# Interface swaps in a nanobody modelled against an alphaproteobacterial cupin-domain protein

## Starting design

The target was a cupin domain-containing protein from Alphaproteobacteria, and the binder was a nanobody of 115 residues. Both are numbered sequentially along the chains shown, so binder positions do not follow an antibody numbering scheme.

Target sequence: MSAHFRATAAIVFALSASAAVAQDKGYPLKTLLSARQSVVGEPLKYPATGDARVTAAIITLAPGASTIEHEHGVPLFAYMLDGELTVDYGARGKRVYKKGDAFMEAMAVPHAGTNTGNVPVRILAVYMGADGAKNTIPTGQ

Starting binder sequence: QVQLVESGGGLVQAGGSLRLSCAASGFTSSPRTMAWYRQAPGKEREWVAAIYIPFDLIKYADSVKGRFTISRDNAKNTVYLQMNSLKPEDTAVYYCYVAYRGDYWGQGTQVTVSA

Modelled complex:
């Protein structure tokens, strides 16, 4: 019933298996994400001014809990540590992220995340920011 | 200010039914989640059922699937939990939960299912 739903998540993982899963000799890694655009198609750009300031955080949501509607002033790498997160991108639709999914979150497109599962959601969030840039910008909802 | 008022709890024999209601007020826009949690004595609070309003999606905990039905009255901002085929292990305080601009909880209503 939800095959296109899983295909959407697989598209976010696009070609992780095709990235020559045969290990790099002497530097074994598994690529989680390599992207030039956010999940909603925005081109990614690092801040052009200010000293770099990376912020890494764990976002936790209990089942049913939701963030406020917000934007990000900087690129945000997100990795699902646990749970099922459904993000409402407004007119851009919704996306479901599950444990092990990696994505570059929407920046200038307002969005809100809801734990639509039955266990806590835990997200590793890495804001690729700079002094003077705002990581999270509430949009009044 | 957001207020949540639960009703409909009580004592019922195993196999019986109860209908819980939660009247929610104080919203200026639609909430994102309306849900029921429960907490049995000595246990952690657990999620039971939820309506995820922006997604037009309803989900249930495995332990209640097929026996409980969550619904809401859009005009009244009221959420219901119809509980059928009740078992003694359903005995708990049931809490209404709303995700709006933050987390909001009702005071709880006791459901006791006798063997």
């Amino acid at each position: 019933m939800s095959a296109h739903f899983r295909a959407t998540a697989a598209i976010v993982f696009a070609l992780s298996a095709s990235a020559a899963v045969a290990q790099d000799k002497g530097y074994p890694l598994k690529t989680l994400l390599s992207a030039r655009q956010s999940v909603v198609g925005e081109p990614l750009k690092y801040p052009a001014t200010g000293d770099a300031r990376v912020t890494a955080a764990i976002i936790t949501l209990a089942p049913g809990a939701s963030t406020i509607e917000h934007e990000h002033g900087v690129p945000l790498f997100a990795y699902m540590l646990d749970g099922e997160l459904t993000v409402d991108y407004g007119a851009r639709g919704k996306r479901v992220y599950k444990k092990g999914d990696a994505f570059m979150e929407a920046m200038a497109v307002p969005h809100a995340g809801t734990n639509t599962g039955n266990v806590p959601v835990r997200i590793l969030a890495v804001y690729m920011g700079a002094d003077g840039a705002k990581n999270t910008i509430p949009t009044g909802q | 200010q957001v207020q949540l008022v639960e009703s409909g709890g009580g004592l019922v024999q195993a196999g019986g039914s109860l209908r819980l209601s939660c009247a929610a007020s104080g919203f200026t826009s639609s909430p994102r989640t309306m849900a029921w949690y429960r907490q049995a004595p000595g246990k952690e609070r657990e999620w039971v059922a939820a309506i995820y309003i922006p997604f037009d999606l309803i989900k249930y905990a495995d332990s209640v699937k097929g026996r409980f039905t969550i619904s809401r009255d859009n005009a009244k901002n009221t959420v219901y939990l119809q509980m059928n085929s009740l078992k003694p292990e359903d005995t708990a305080v049931y809490y209404c939960y709303v995700a709006y601009r933050g987390d909001y909880w009702g005071q709880g209503t006791q459901v006791t299912v006798s063997a």

The structures were modelled, and every verdict on binding rests on a computed judgement of the modelled interface, not on a measurement.

In the starting model, the nanobody sat across a target loop (P63 to S66) and neighbouring strand residues. From CDR1, R32 formed a salt bridge with target D88 and packed against S66 and A112, while T33 hydrogen-bonded to the backbone of G64. Framework residues Y37 and W47 met the target around P63, with W47 also touching N118. In CDR2, Y52 lay against T114 and T116, F55 covered T86, V87, D88, K94 and T116, L57 touched T116, and K59 paired with E84 while hydrogen-bonding to the backbone of T116. In CDR3, Y97 packed against G64 and A65 and hydrogen-bonded to the backbone of A65, which A99 also touched.

## Round 1: P54I/R101V

This pair of swaps, in CDR2 and CDR3, was predicted to destabilize the complex strongly, so the starting design remained the current lead. P54 had only grazed target D88, and R101 had only grazed Q141. The variant gave no reliable placement from which new contacts could be read. Valine lacks arginine's charge and reach, which may have mattered near Q141, but such light contacts do not account for so large a loss, and the two swaps were not separated.

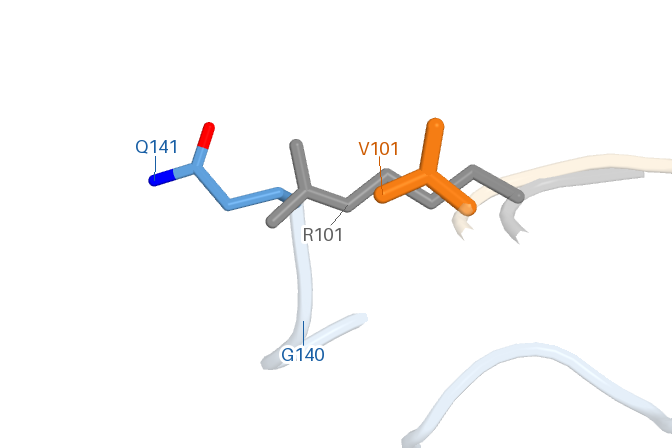
Close-up of R101V near target residues G140 and Q141, with the old side chain gray, the new one orange and the target blue. Only one of the repeated predictions is pictured each time, with dashes for its possible hydrogen bonds; a bond that most other predictions lack is treated as absent in the text.

## Round 2: D56N/Y97F

Together, these swaps were predicted to stabilize the complex, and both were carried forward in a new current lead. Binder residue 56, in CDR2, had no steady target contact before or after. In CDR3, Y97 had packed against G64 and A65 and hydrogen-bonded to the backbone of A65; F97 kept the packing but lost the hydrogen bond. Phenylalanine retains the aromatic ring, which probably preserved that packing. The contacts show a loss and no gain, however, so they do not explain the improvement.

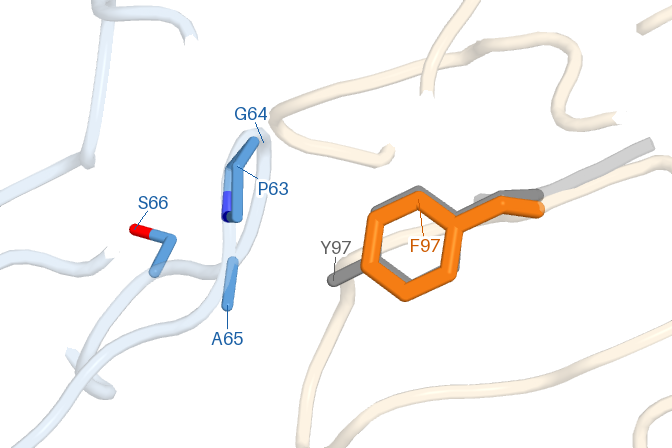
Close-up of Y97F with target residues P63, G64, A65 and S66.

## Round 3: S29T/F97I/A99S

The triple swap was predicted to destabilize the complex by a wide margin, and none of it was kept. In the current lead, S29 of CDR1 made slight contact with target Q141, F97 packed against G64 and A65, and A99 touched A65. The model of the variant was too uncertain to show what replaced these contacts. Isoleucine has no aromatic ring to lay against G64 and A65, a plausible contributor, though three simultaneous changes leave the cause open.

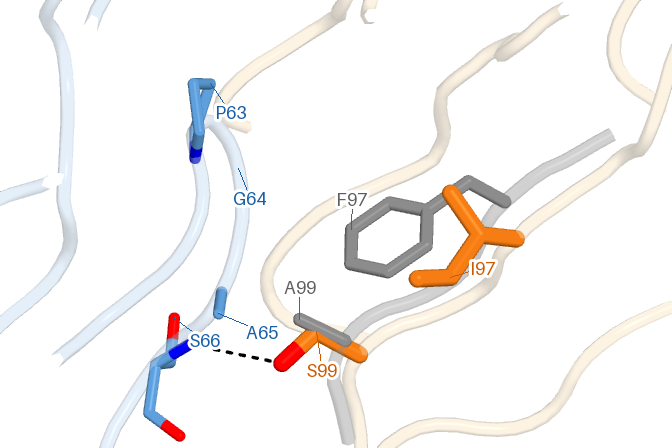
Close-up of A99S and F97I with target residues P63, G64, A65 and S66.

## Round 4: F55Y/F97L

A large destabilization was predicted for this pair, and the current lead stood. F55, in CDR2, had covered T86, D88, K94 and T116, while F97 had packed against G64 and A65 from CDR3. Neither new side chain could be placed dependably. Leucine is greasy but not aromatic, so it may have been a poor substitute at 97; whether the hydroxyl added at 55 also did harm cannot be told from this round.

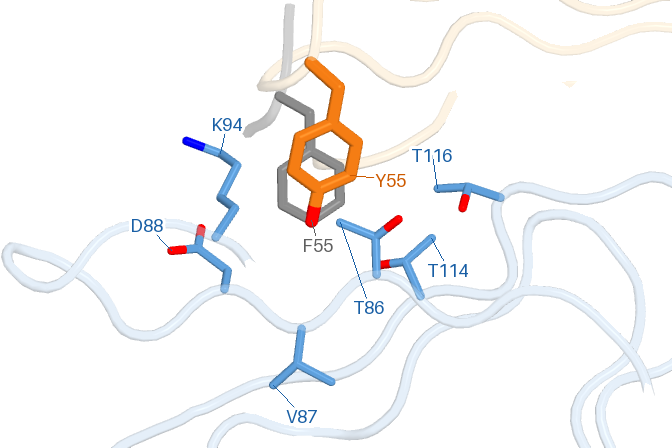
Close-up of F55Y with target residues T86, V87, D88, K94, T114 and T116.

## Round 5: S29I

On its own, this CDR1 swap was predicted to destabilize the complex strongly, and S29 was retained. The serine had made only a glancing contact with target Q141, and the variant yielded no trustworthy pose. Isoleucine is bulkier and nonpolar, which probably suits a polar neighbour such as Q141 less well. Even so, the slight original contact does not explain the size of the effect.

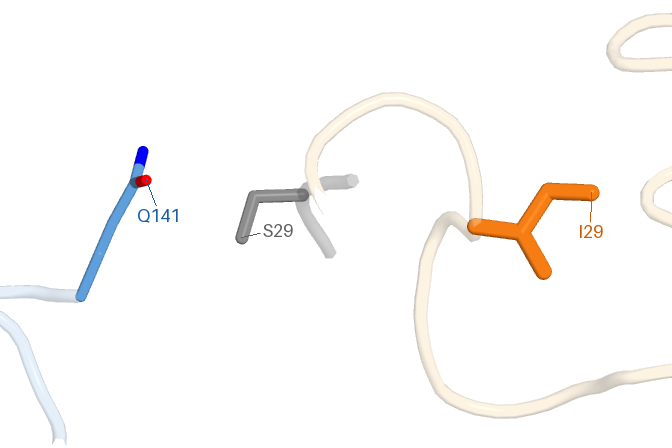
Close-up of S29I near target residue Q141, with the variant laid onto the earlier design's pose.

## Round 6: Y52F/P54I/F97P

These three swaps were predicted to destabilize the complex severely, leaving the current lead in place. Y52 had packed against T114 and T116, P54 had skimmed D88, and F97 had covered G64 and A65. The new arrangement could not be resolved with confidence. Proline offers no aromatic surface at 97, a likely handicap, but the round does not show how much Y52F or P54I contributed.

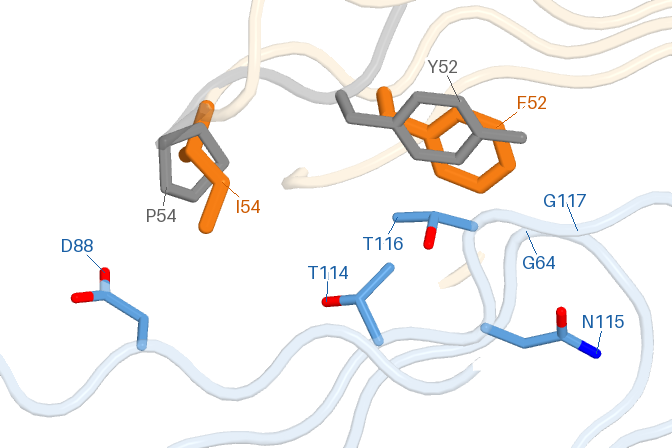
Close-up of Y52F and P54I with target residues G64, D88, T114, N115, T116 and G117.

## Round 7: Y52Q

This single CDR2 swap was predicted to destabilize the complex strongly, and Y52 stayed. The tyrosine had packed against target T114 and T116; with glutamine, the modelled placement became unreliable. Glutamine is polar and lacks an aromatic ring, so it probably could not replace that packing. Here the loss can be assigned to position 52 alone.

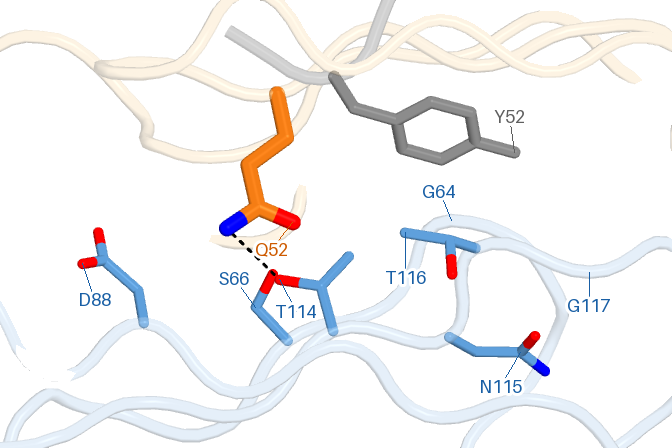
Close-up of Y52Q with target residues G64, S66, D88, T114, N115, T116 and G117.

## Round 8: R32H/K59N

The pair was predicted to destabilize the complex greatly, so neither swap was adopted. R32 had paired with target D88 and packed against S66 and A112. K59 had formed a salt bridge with E84 and a hydrogen bond to the backbone of T116. No dependable pose emerged for the variant. Asparagine is uncharged and cannot maintain a salt bridge with E84, a probable cost, although R32H changed at the same time.

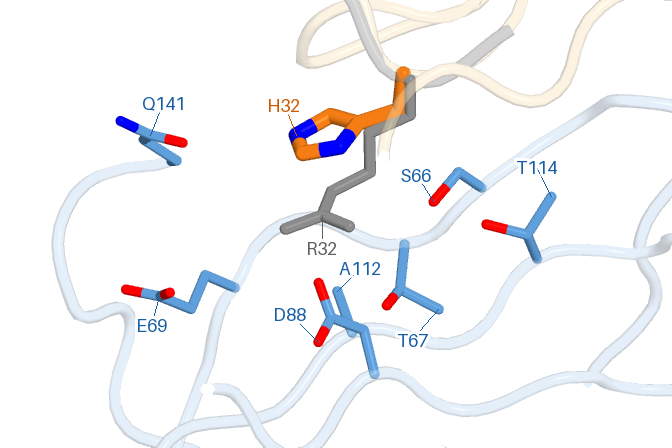
Close-up of R32H with target residues S66, T67, E69, D88, A112, T114 and Q141, with the variant laid onto the earlier design's pose.

## Round 9: R32I/L57P

Strong destabilization was predicted for this combination, and the current lead was unchanged. R32 had supplied the salt bridge to D88 and packing on S66 and A112, while L57 had no steady target contact in the lead. The variant's position was not modelled convincingly. Isoleucine carries no charge to pair with D88, which may have contributed; the effect of proline at 57 remains unresolved.

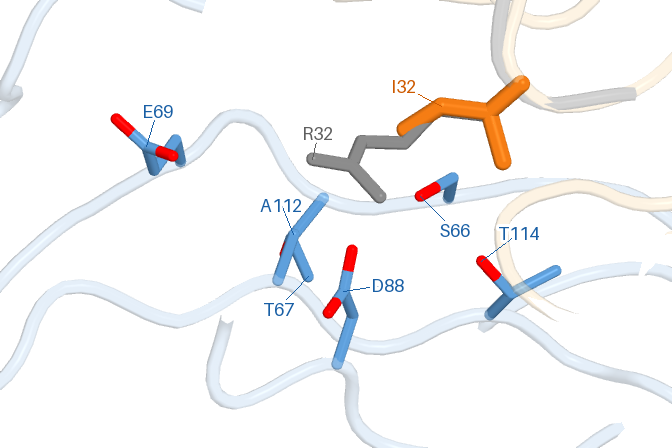
Close-up of R32I with target residues S66, T67, E69, D88, A112 and T114, with the variant laid onto the earlier design's pose.

## Round 10: R32L/F97V

Both swaps were set aside after the pair was predicted to destabilize the complex strongly. They replaced the arginine that met D88, S66 and A112 and the phenylalanine that packed against G64 and A65. Again, the model gave no firm new contacts. Leucine cannot supply arginine's charge, a plausible part of the loss, but valine at 97 is an equally open suspect.

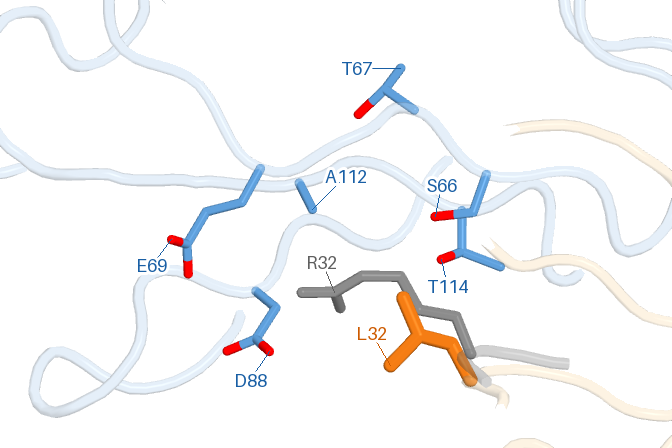
Close-up of R32L with target residues S66, T67, E69, D88, A112 and T114, with the variant laid onto the earlier design's pose.

## Round 11: A99S

Tested alone, this CDR3 swap was predicted to stabilize the complex, and S99 entered the current lead. Alanine had packed against target A65. Serine kept that contact and added a hydrogen bond to the backbone of S66. Its small, polar side chain probably accounts for the gain. This also suggests that the trouble in round 3 lay with S29T, F97I or both.

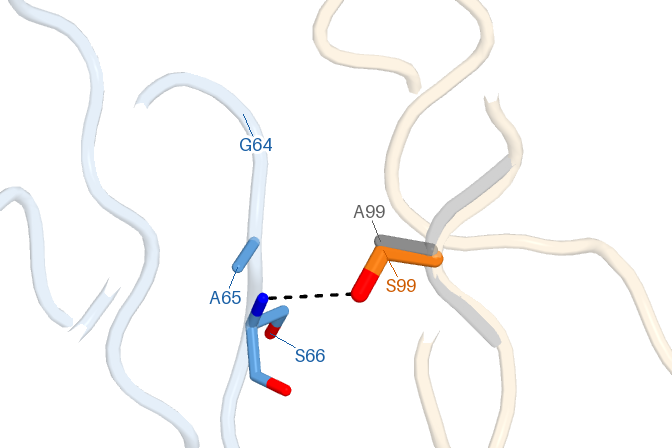
Close-up of A99S with target residues G64, A65 and S66.

## Round 12: P54G/N56G/D103S

The combination was predicted to destabilize the complex strongly, and all three swaps were dropped. This time the contacts could be read. G54 lost the slight touch on D88, residue 56 still had no steady contact, and the packing of D103 on A65 shrank to a light touch with S103. Elsewhere, F55 gained T114, but R32 lost its salt bridge with D88 and its packing on A112. Losing that charge pairing may have contributed, though the responsible swap is unknown.

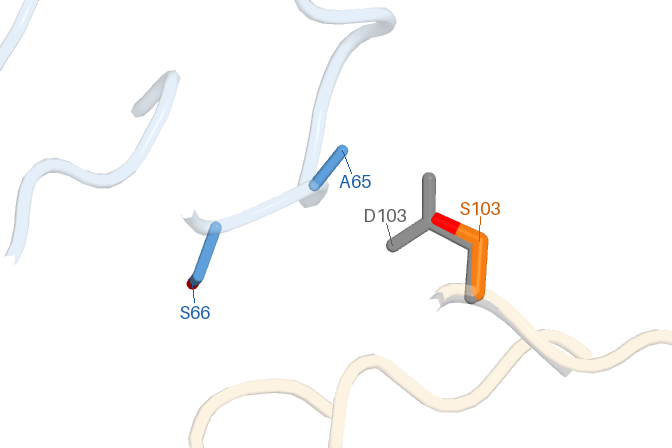
Close-up of D103S with target residues A65 and S66.

## Round 13: R32S/S99N

This pair was predicted to destabilize the complex by a large margin, so R32 and S99 remained. R32 had paired with D88 and packed against S66 and A112; S99 had touched A65 and hydrogen-bonded to the backbone of S66. The variant had no dependable pose. Serine is shorter than arginine and uncharged, so it probably could not cover the same ground, but the larger asparagine at 99 may also have interfered.

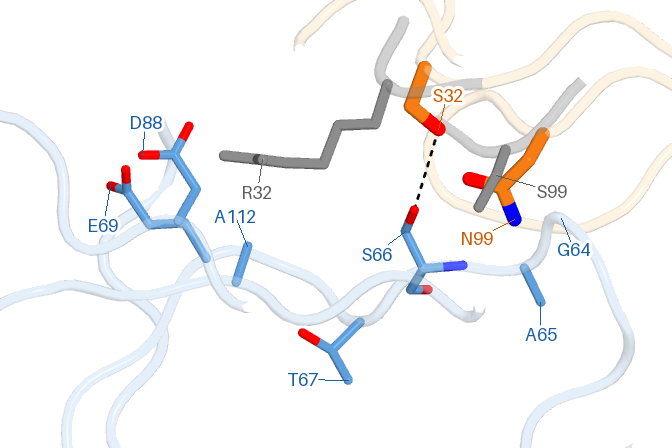
Close-up of R32S and S99N with target residues G64, A65, S66, T67, E69, D88 and A112.

## Round 14: P54R/F55L/R101A

As a set, these swaps were predicted to stabilize the complex, and all three were carried forward. R54 lightly touched D88 and Q141. L55 still packed against T86, D88 and K94, exchanged T116 for T114, and gained a hydrogen bond from its own backbone to K94. A101 kept only light contacts, with I68 and Q141. Meanwhile, R32 gave up D88 and A112 but gained hydrogen bonds to the backbones of T67 and Q141. Those new polar contacts may have offset the lost salt bridge; no single swap can claim the gain.

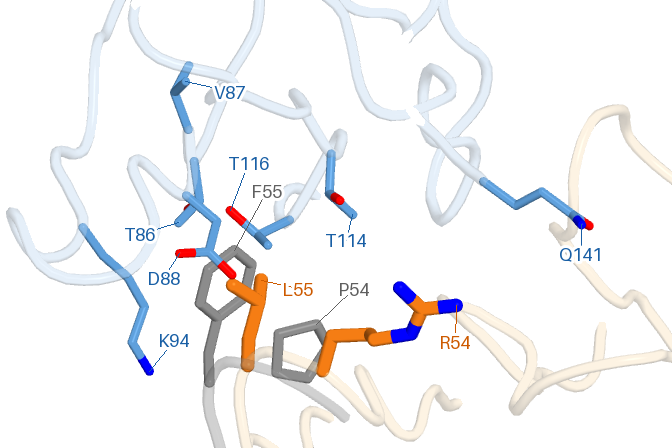
Close-up of F55L and P54R with target residues T86, V87, D88, K94, T114, T116 and Q141.

## Round 15: R32H

This lone CDR1 swap was predicted to leave the complex's stability essentially unchanged, and R32 was kept. H32 preserved the packing on S66 and the hydrogen bonds to the backbones of T67 and Q141. It also hydrogen-bonded to S66 and touched Q141, while R54 gained a hydrogen bond to the backbone of Q141. Histidine is also polar and can hydrogen-bond, which probably explains why it was tolerated. The result shifts suspicion for round 8 towards K59N, although the surrounding design had since changed.

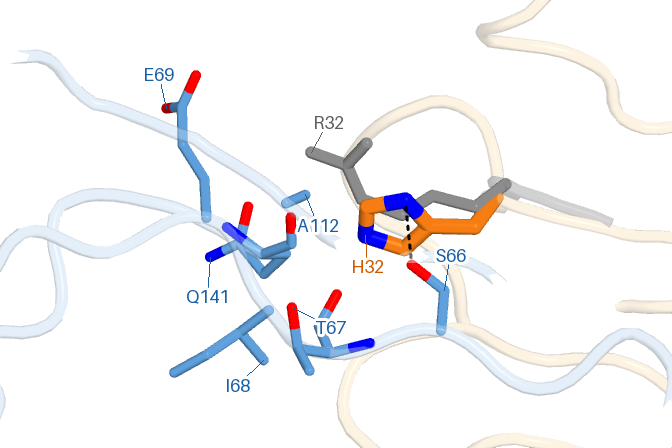
Close-up of R32H with target residues S66, T67, I68, E69, A112 and Q141.

## Final design

The best design was the lead from round 14, carrying P54R/F55L/D56N/Y97F/A99S/R101A relative to the start. Overall, it was predicted to stabilize the complex far more than the starting design did.

Final binder sequence: QVQLVESGGGLVQAGGSLRLSCAASGFTSSPRTMAWYRQAPGKEREWVAAIYIRLNLIKYADSVKGRFTISRDNAKNTVYLQMNSLKPEDTAVYYCFVSYAGDYWGQGTQVTVSA

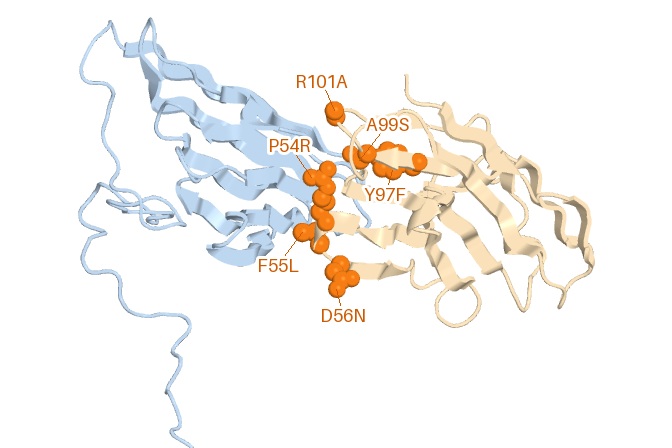
The whole final complex, with the target pale blue, the binder pale orange and the side chains that differ from the start shown as orange spheres.

## What this target wants from a binder

The predictions favor a binder that follows the target's P63 to T67 loop and reaches the strand residues E84, T86, D88, K94 and T114, along with T116 and Q141 nearby. Position 52 needs an aromatic side chain against T114 and T116: glutamine alone was predicted to be costly, while phenylalanine was tried only in a mixture. Position 97 appears to favor an aromatic ring over G64 and A65. Isoleucine, leucine, proline and valine all appeared in poorly ranked variants, but never alone.

At position 99, small, polar serine has the clearest support, through S66. Position 32 favors a polar side chain able to hydrogen-bond; arginine and histidine were nearly equal in the final setting, whereas isoleucine, leucine and serine fared poorly only alongside other swaps. Lysine at 59 is worth keeping for E84, though its replacement was never isolated. Leucine at 55 worked within a favorable trio, so its own value is uncertain, as are those of arginine at 54 and alanine at 101.

The predictions advise against isoleucine at 29, even though serine's contact there is slight. T33, Y37 and W47 kept their contacts throughout the successive leads but were never varied, so they are sensible to preserve rather than proven essential.